# Nanobody variants against 2-iminobutanoate/2-iminopropanoate deaminase

The target is 2-iminobutanoate/2-iminopropanoate deaminase from Bacillota.

Target sequence: MNIFLNAAGLKDGCISDAVSLGDFVYVSGQYGEGNSIEEQTMVACHKLSQALSEFGLDLRHVVKFTVYLSDLTKKDKFLSIYKNFIEAPYPAMTVVQVNALEEDAMVSIDAFAINTLRYEKTAQQESCSHNCDTCDGC

Starting nanobody, numbered sequentially: QLQLVESGGGLVQAGGSMRLSCAASGTIINYFMGWHRQAPGKQRELVAKILDRVFRYDDSVKGRFTISRDNTKNTVYLQMNSLKVEDTAVYYCAAQDVVNAKQYYWGQGTQVTVSS

Backbone model:
């Protein structure tokens, strides 16, 4: 039993929705739902965001996405929705076509994220303490 | 069991504006929220839908209608501008659970009548 592995969610009785070990977070593939690739992309990105939220993270913590499409000609439509969930600096991404996805989905996305929260808090504290130019003792 | 209650409908002149509200009985964060409408003798059709900060509109309402949500109030809005007589319909709020069970919930509807 790996006592350092933190798991969230349960799928099919034997798959976690997401797991962490230290700062490394892996999110299982989240398939889309809906009548179009656009709708399915919205749902897949939402599910990824919710899985990351179990560790206090969001999509800005993702380093790498792997995107599985049933039809690679739909990549531009996928990206047109995906870009609304992401800001620069942009994560890495692989997009591949596959013969079939769970529940006949058009898209599934998995993610690798890194928990940087403690570094973000430290940077914010240092910014506040670095304001010496407004102090009388400077 | 999520319950949805629409409000804000009524009579409005063509070219006018109206805002519909949909209050949910619980948290809506995991729901694809939407507005549908059904004109007399027609099938119910999607008007707009929203998940997180991303939204989609039917082509007939783009540029005129705006969907938004307030998760702290569990409420979804439809701002309708430049209304046309063909926008006359019963407007329904809908919720689709995208995480669990894929359940659909519908409100009772609110009448919007656009007079010429």
């Amino acid at each position: 039993m790996n006592i350092f592995l933190n798991a969230a969610g349960l799928k099919d009785g034997c798959i976690s929705d997401a797991v962490s070990l230290g700062d490394f977070v892996y999110v299982s593939g989240q398939y889309g739902e809906g009548n179009s690739i656009e709708e399915q992309t919205m749902v897949a990105c939402h599910k990824l965001s919710q899985a990351l939220s179990e560790f206090g993270l969001d999509l800005r913590h993702v380093v790498k996405f792997t995107v599985y499409l049933s039809d690679l000609t739909k990549k531009d439509k996928f990206l047109s929705i995906y870009k609304n969930f992401i800001e620069a600096p942009y994560p890495a991404m692989t997009v591949v076509q596959v013969n079939a996805l769970e529940e006949d989905a058009m898209v599934s996305i998995d993610a690798f994220a890194i928990n940087t929260l403690r570094y973000e808090k430290t940077a914010q504290q240092e910014s506040c303490s670095h304001n010496c130019d407004t102090c009388d003792g400077c | 069991q999520l319950q949805l209650v629409e409000s804000g409908g009524g009579l409005v002149q063509a070219g006018g504006s109206m805002r519909l509200s949909c209050a949910a009985s619980g948290t809506i964060i995991n729901y694809f929220m939407g507005w549908h409408r059904q004109a007399p003798g027609k099938q119910r059709e999607l008007v707009a839908k929203i998940l997180d900060r991303v939204f989609r509109y039917d082509d007939s309402v783009k540029g005129r209608f705006t969907i938004s949500r307030d998760n702290t109030k569990n409420t979804v809005y439809l701002q309708m501008n430049s209304l046309k007589v063909e926008d006359t319909a019963v407007y329904y709020c809908a919720a689709q659970d995208v995480v669990n069970a894929k359940q659909y919930y519908w409100g009772q509807g609110t009448q919007v009548t656009v007079s010429s």

All structures and binding outcomes here are computed, and none has been tested by experiment.

## 1. I29N, V98D and K102M

Are I29N, V98D and K102M together bad news for binding?

Prediction: Yes, binding suffers badly, and no reliable pose emerges. In the starting binder, Ile29's backbone hydrogen-bonds to target His46, Val98 rests against target Val43, and Lys102 forms a salt bridge with target Glu33. No substitution can be blamed alone.

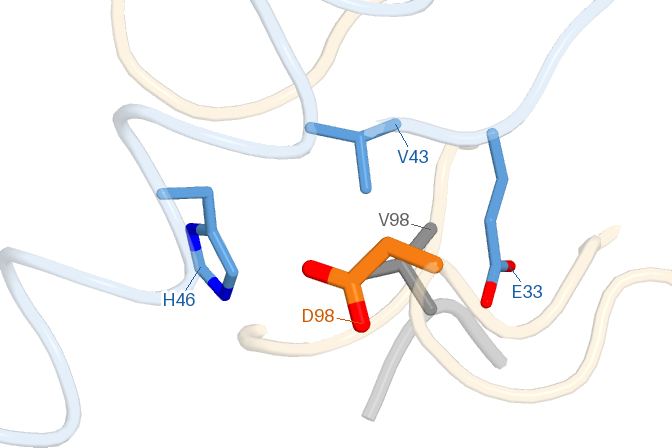
V98D overlaid on the earlier pose near target Glu33, Val43 and His46, with the old side chain gray, the new one orange and target residues blue. These views use one predicted model apiece and draw its polar contacts as dashes; only those that persist from model to model count as bonds in the text.

## 2. D52S

Is the D52S variant worth synthesizing for tighter binding?

Prediction: No, it probably binds far worse. Binder Asp52 in CDR2 hydrogen-bonds to target His46 and lies against both it and Phe85. With serine, the binder cannot be placed with confidence, perhaps because the shorter, uncharged side chain cannot sustain that bond.

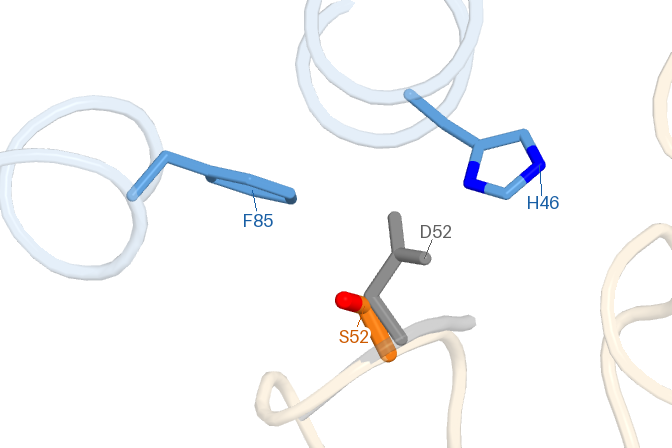
D52S beside target His46 and Phe85.

## 3. V99Y

If we swap in V99Y, does the binder hold on any differently?

Prediction: Yes, it holds on far better. In CDR3, Val99 only grazes target His46, whereas Tyr99 lies against target Lys47, plausibly because the ring reaches the lysine's hydrocarbon stem. Binder Ala101 also gains packing and a backbone hydrogen bond with target Glu33. V99Y is carried forward.

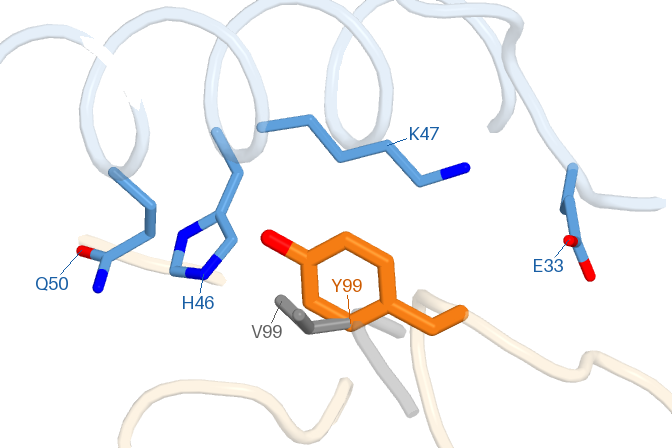
V99Y with target Glu33, His46, Lys47 and Gln50.

## 4. V98W

Could you say whether V98W is a favourable change?

Prediction: It is strongly unfavourable. Binder Val98 sits against target Val43, and tryptophan leaves no dependable pose. The bulky ring probably lacks room beside the target helix.

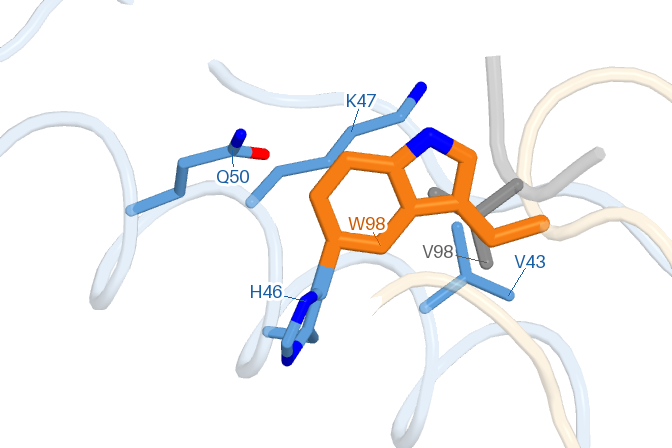
V98W near target Val43, His46, Lys47 and Gln50.

## 5. D52M, V98Q and Y99N

How does a variant with D52M, V98Q and Y99N compare with the best design so far?

Prediction: It binds much more weakly. The replaced residues engage target His46, Phe85, Val43 and Lys47, and without them the binder's placement is uncertain. Losing a hydrogen-bonding group while making two packing positions more polar may be too much, but the effects cannot be separated.

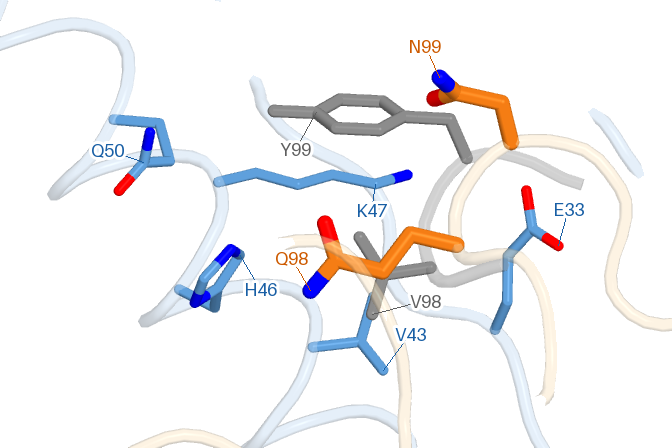
V98Q and Y99N overlaid on the earlier pose near target Val43, His46 and Lys47.

## 6. R56L

Frankly, is R56L bad news for binding?

Prediction: No, good news: binding improves. Binder Arg56 in CDR2 touches target Glu38 and Met42 without forming a salt bridge. Leucine keeps both partners and here adds target Glu39, suggesting that a compact nonpolar group suits the methionine and the glutamates' carbon stems. R56L is carried forward.

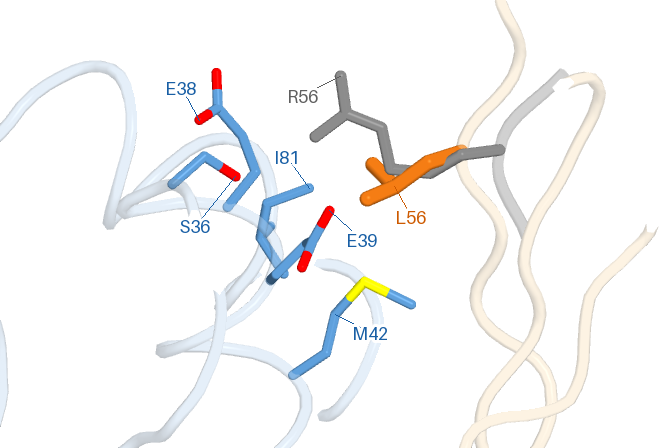
R56L among target Glu38, Glu39, Met42 and Ile81.

## 7. F55A, Q103R and Y104K

Is a variant with F55A, Q103R and Y104K worth making for tighter binding?

Prediction: Yes, it likely binds better. Binder position 55 only brushes target Met42 before and after, while 103 and 104 make no lasting contact. Binder Arg53's hydrogen bond to the target Asn84 backbone, seen at the start, reappears, and binder Ala101 loses its bond to target Glu33. These contacts do not explain the gain. All three substitutions are carried forward.

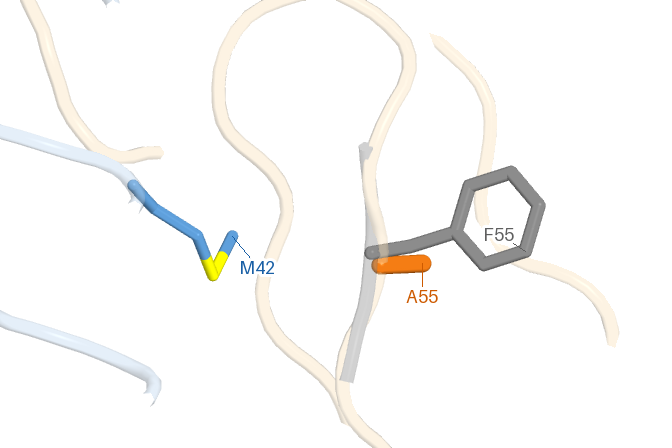
F55A beside target Met42.

## 8. Y99M

With Y99M swapped in, does the binder's hold change?

Prediction: Not really; it is about the same. Methionine meets target Lys47 as tyrosine does, and binder Val98 picks up target His46. Reach and nonpolar surface seem to matter more here than an aromatic ring. Tyr99 stays.

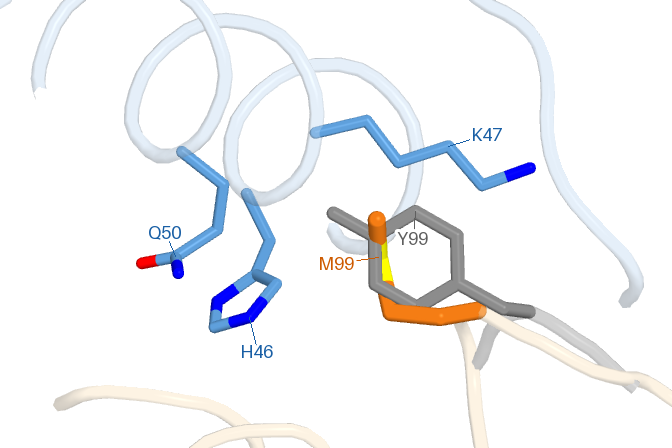
Y99M near target His46, Lys47 and Gln50.

## 9. I29Y, R53W and L56Y

May I ask whether I29Y, R53W and L56Y are favourable together?

Prediction: No, they are highly unfavourable. Binder Tyr29 trades the backbone bond to target His46 for packing there and on Gln50, with a hydrogen bond to the latter. Trp53 keeps the bond to target Asn84 and adds contact with Phe85, but Tyr56 loses target Glu38 and Met42. That loss may outweigh the additions, though it is not tested alone.

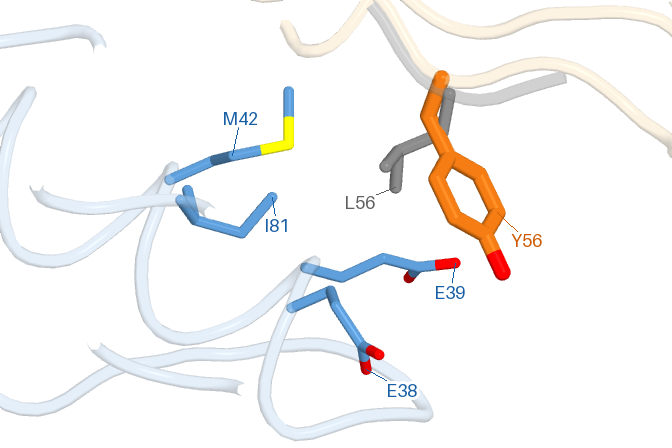
L56Y with target Glu38, Glu39, Met42 and Ile81.

## 10. V98A

Is V98A worth synthesizing if the goal is tighter binding?

Prediction: No, it probably binds worse. Alanine only skims target Val43 and its neighbours, and binder Arg53 loses its bond to target Asn84, although Ala101 regains its bond to target Glu33. Taken with V98W, this suggests that position 98 needs a medium-sized side chain.

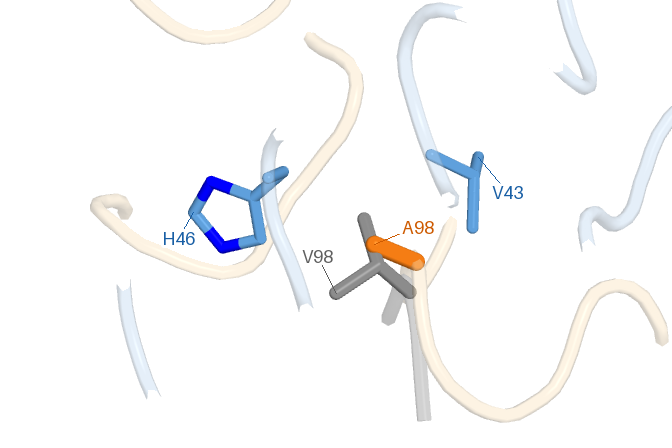
V98A beside target Val43 and His46.

## 11. I29D, L56E and Q96R

If we swap in I29D, L56E and Q96R, does the binder hold on differently?

Prediction: Yes, it loses much of its hold. Binder Asp29 lacks the backbone bond to target His46. Glu56 keeps target Met42 but loses Glu38, possibly through charge repulsion. Position 96, previously unengaged, gains a salt bridge with target Glu39, which does not rescue the variant.

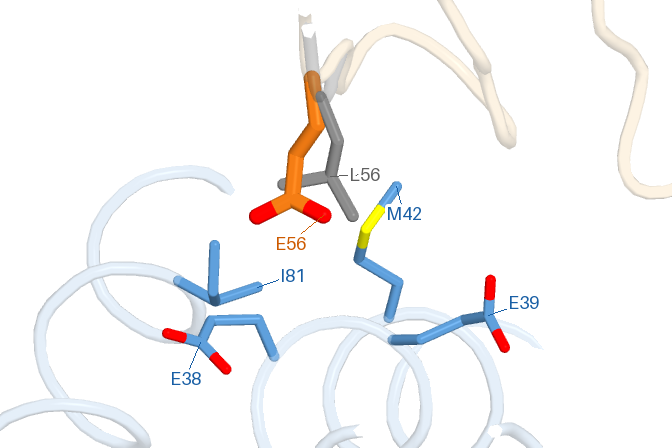
L56E among target Glu38, Glu39, Met42 and Ile81.

## 12. I29R

Could you tell me whether I29R favours binding?

Prediction: It is roughly neutral. In CDR1, Arg29 gives up the backbone bond to target His46 and hardly meets it, while binder Arg53 loses its bond to target Asn84. Neither bond appears essential. Ile29 stays.

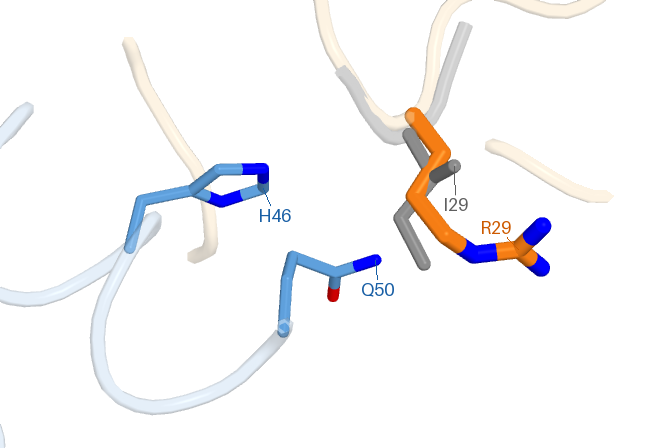
I29R near target His46 and Gln50.

## 13. L51D

How does the L51D variant bind compared with the best design so far?

Prediction: It binds far more weakly. Binder Leu51 in CDR2 nestles against target Met42, Val43 and His46. Aspartate hydrogen-bonds to that histidine but loses the valine, and binder Ile29 and Asn30 lose their own bonds to the histidine. Burying a charge on this largely nonpolar patch is probably costly.

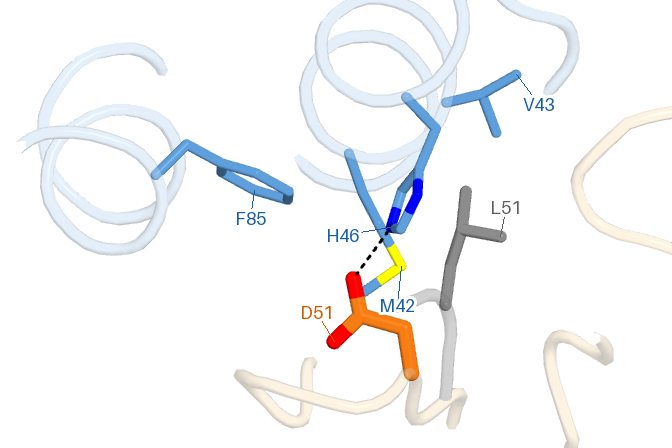
L51D with target Met42, Val43, His46 and Phe85.

## 14. N30G, L56K and Y99R

Are N30G, L56K and Y99R bad news for binding?

Prediction: Yes, binding suffers greatly. Binder Gly30 loses asparagine's hydrogen bond to target His46, and Lys56 makes only glancing contacts. The pose shifts, with Arg99 leaving target Lys47 for Leu59, Phe85 and a salt bridge to Glu87. These new contacts apparently cannot replace the original fit.

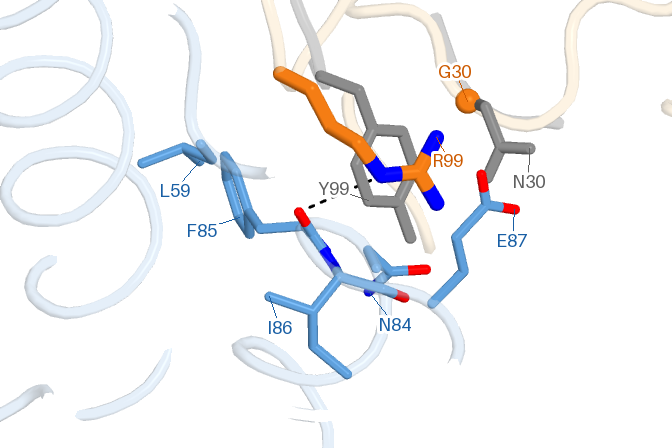
Y99R and N30G near target Leu59, Phe85 and Glu87, with the old binder overlaid on the new pose.

## 15. F32V, K49P and V54Y

For tighter binding, is a variant with F32V, K49P and V54Y worth making?

Prediction: No, it probably binds far worse. Binder Phe32 covers target Glu39, Met42 and Val43, while valine scarcely reaches the last. Pro49 loses lysine's salt bridge to target Glu39, and Tyr54 gains a hydrogen bond to the target Asn84 backbone but leaves Met42. Any of these losses could contribute.

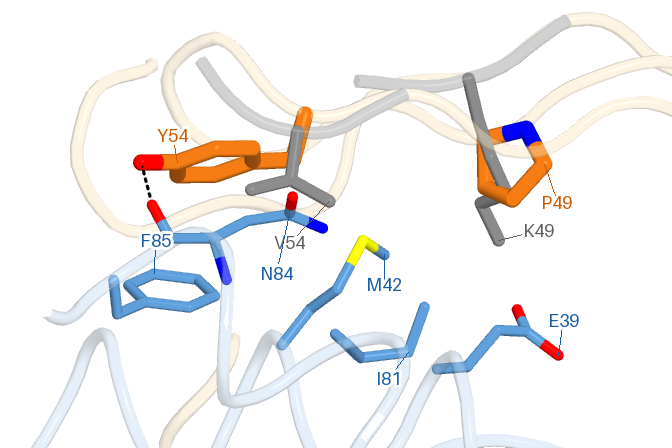
V54Y and K49P with target Glu39, Met42, Asn84 and Phe85.

## What this target wants

The best design overall carries F55A, R56L, V99Y, Q103R and Y104K. Its interface is confidently modelled, and it is predicted to bind far better than the start.

Final sequence: QLQLVESGGGLVQAGGSMRLSCAASGTIINYFMGWHRQAPGKQRELVAKILDRVALYDDSVKGRFTISRDNTKNTVYLQMNSLKVEDTAVYYCAAQDVYNAKRKYWGQGTQVTVSS

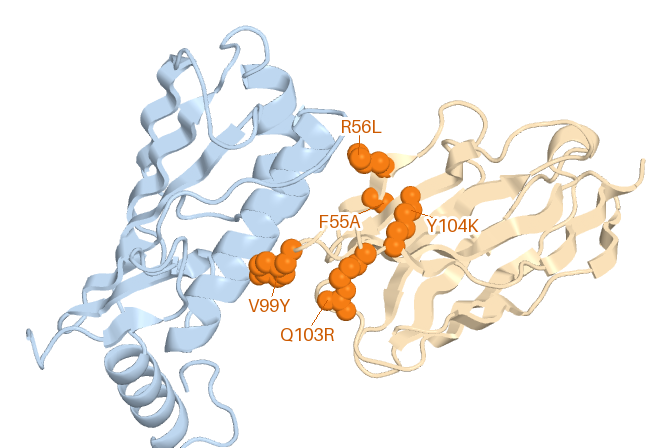
The final complex, with the target pale blue, the binder pale orange and side chains that differ from the start as orange spheres.

The predictions favour nonpolar cover for the target helix bearing Met42, Val43 and Lys47: leucines at binder positions 51 and 56, a valine-sized group at 98, and tyrosine or methionine at 99. They also favour binder Asp52 as a hydrogen-bond partner for target His46.

Other binder residues fill out the modelled interface, though none is tested alone: Asn30 bonds to target His46, Phe32 and Val54 cover target Met42, and Lys49 pairs with target Glu39. Position 29 tolerates arginine.

The predictions argue against aspartate at 51, serine at 52, and much larger or smaller side chains at 98. Variants that gain polar contacts while giving up packing on this helix are expected to bind more weakly.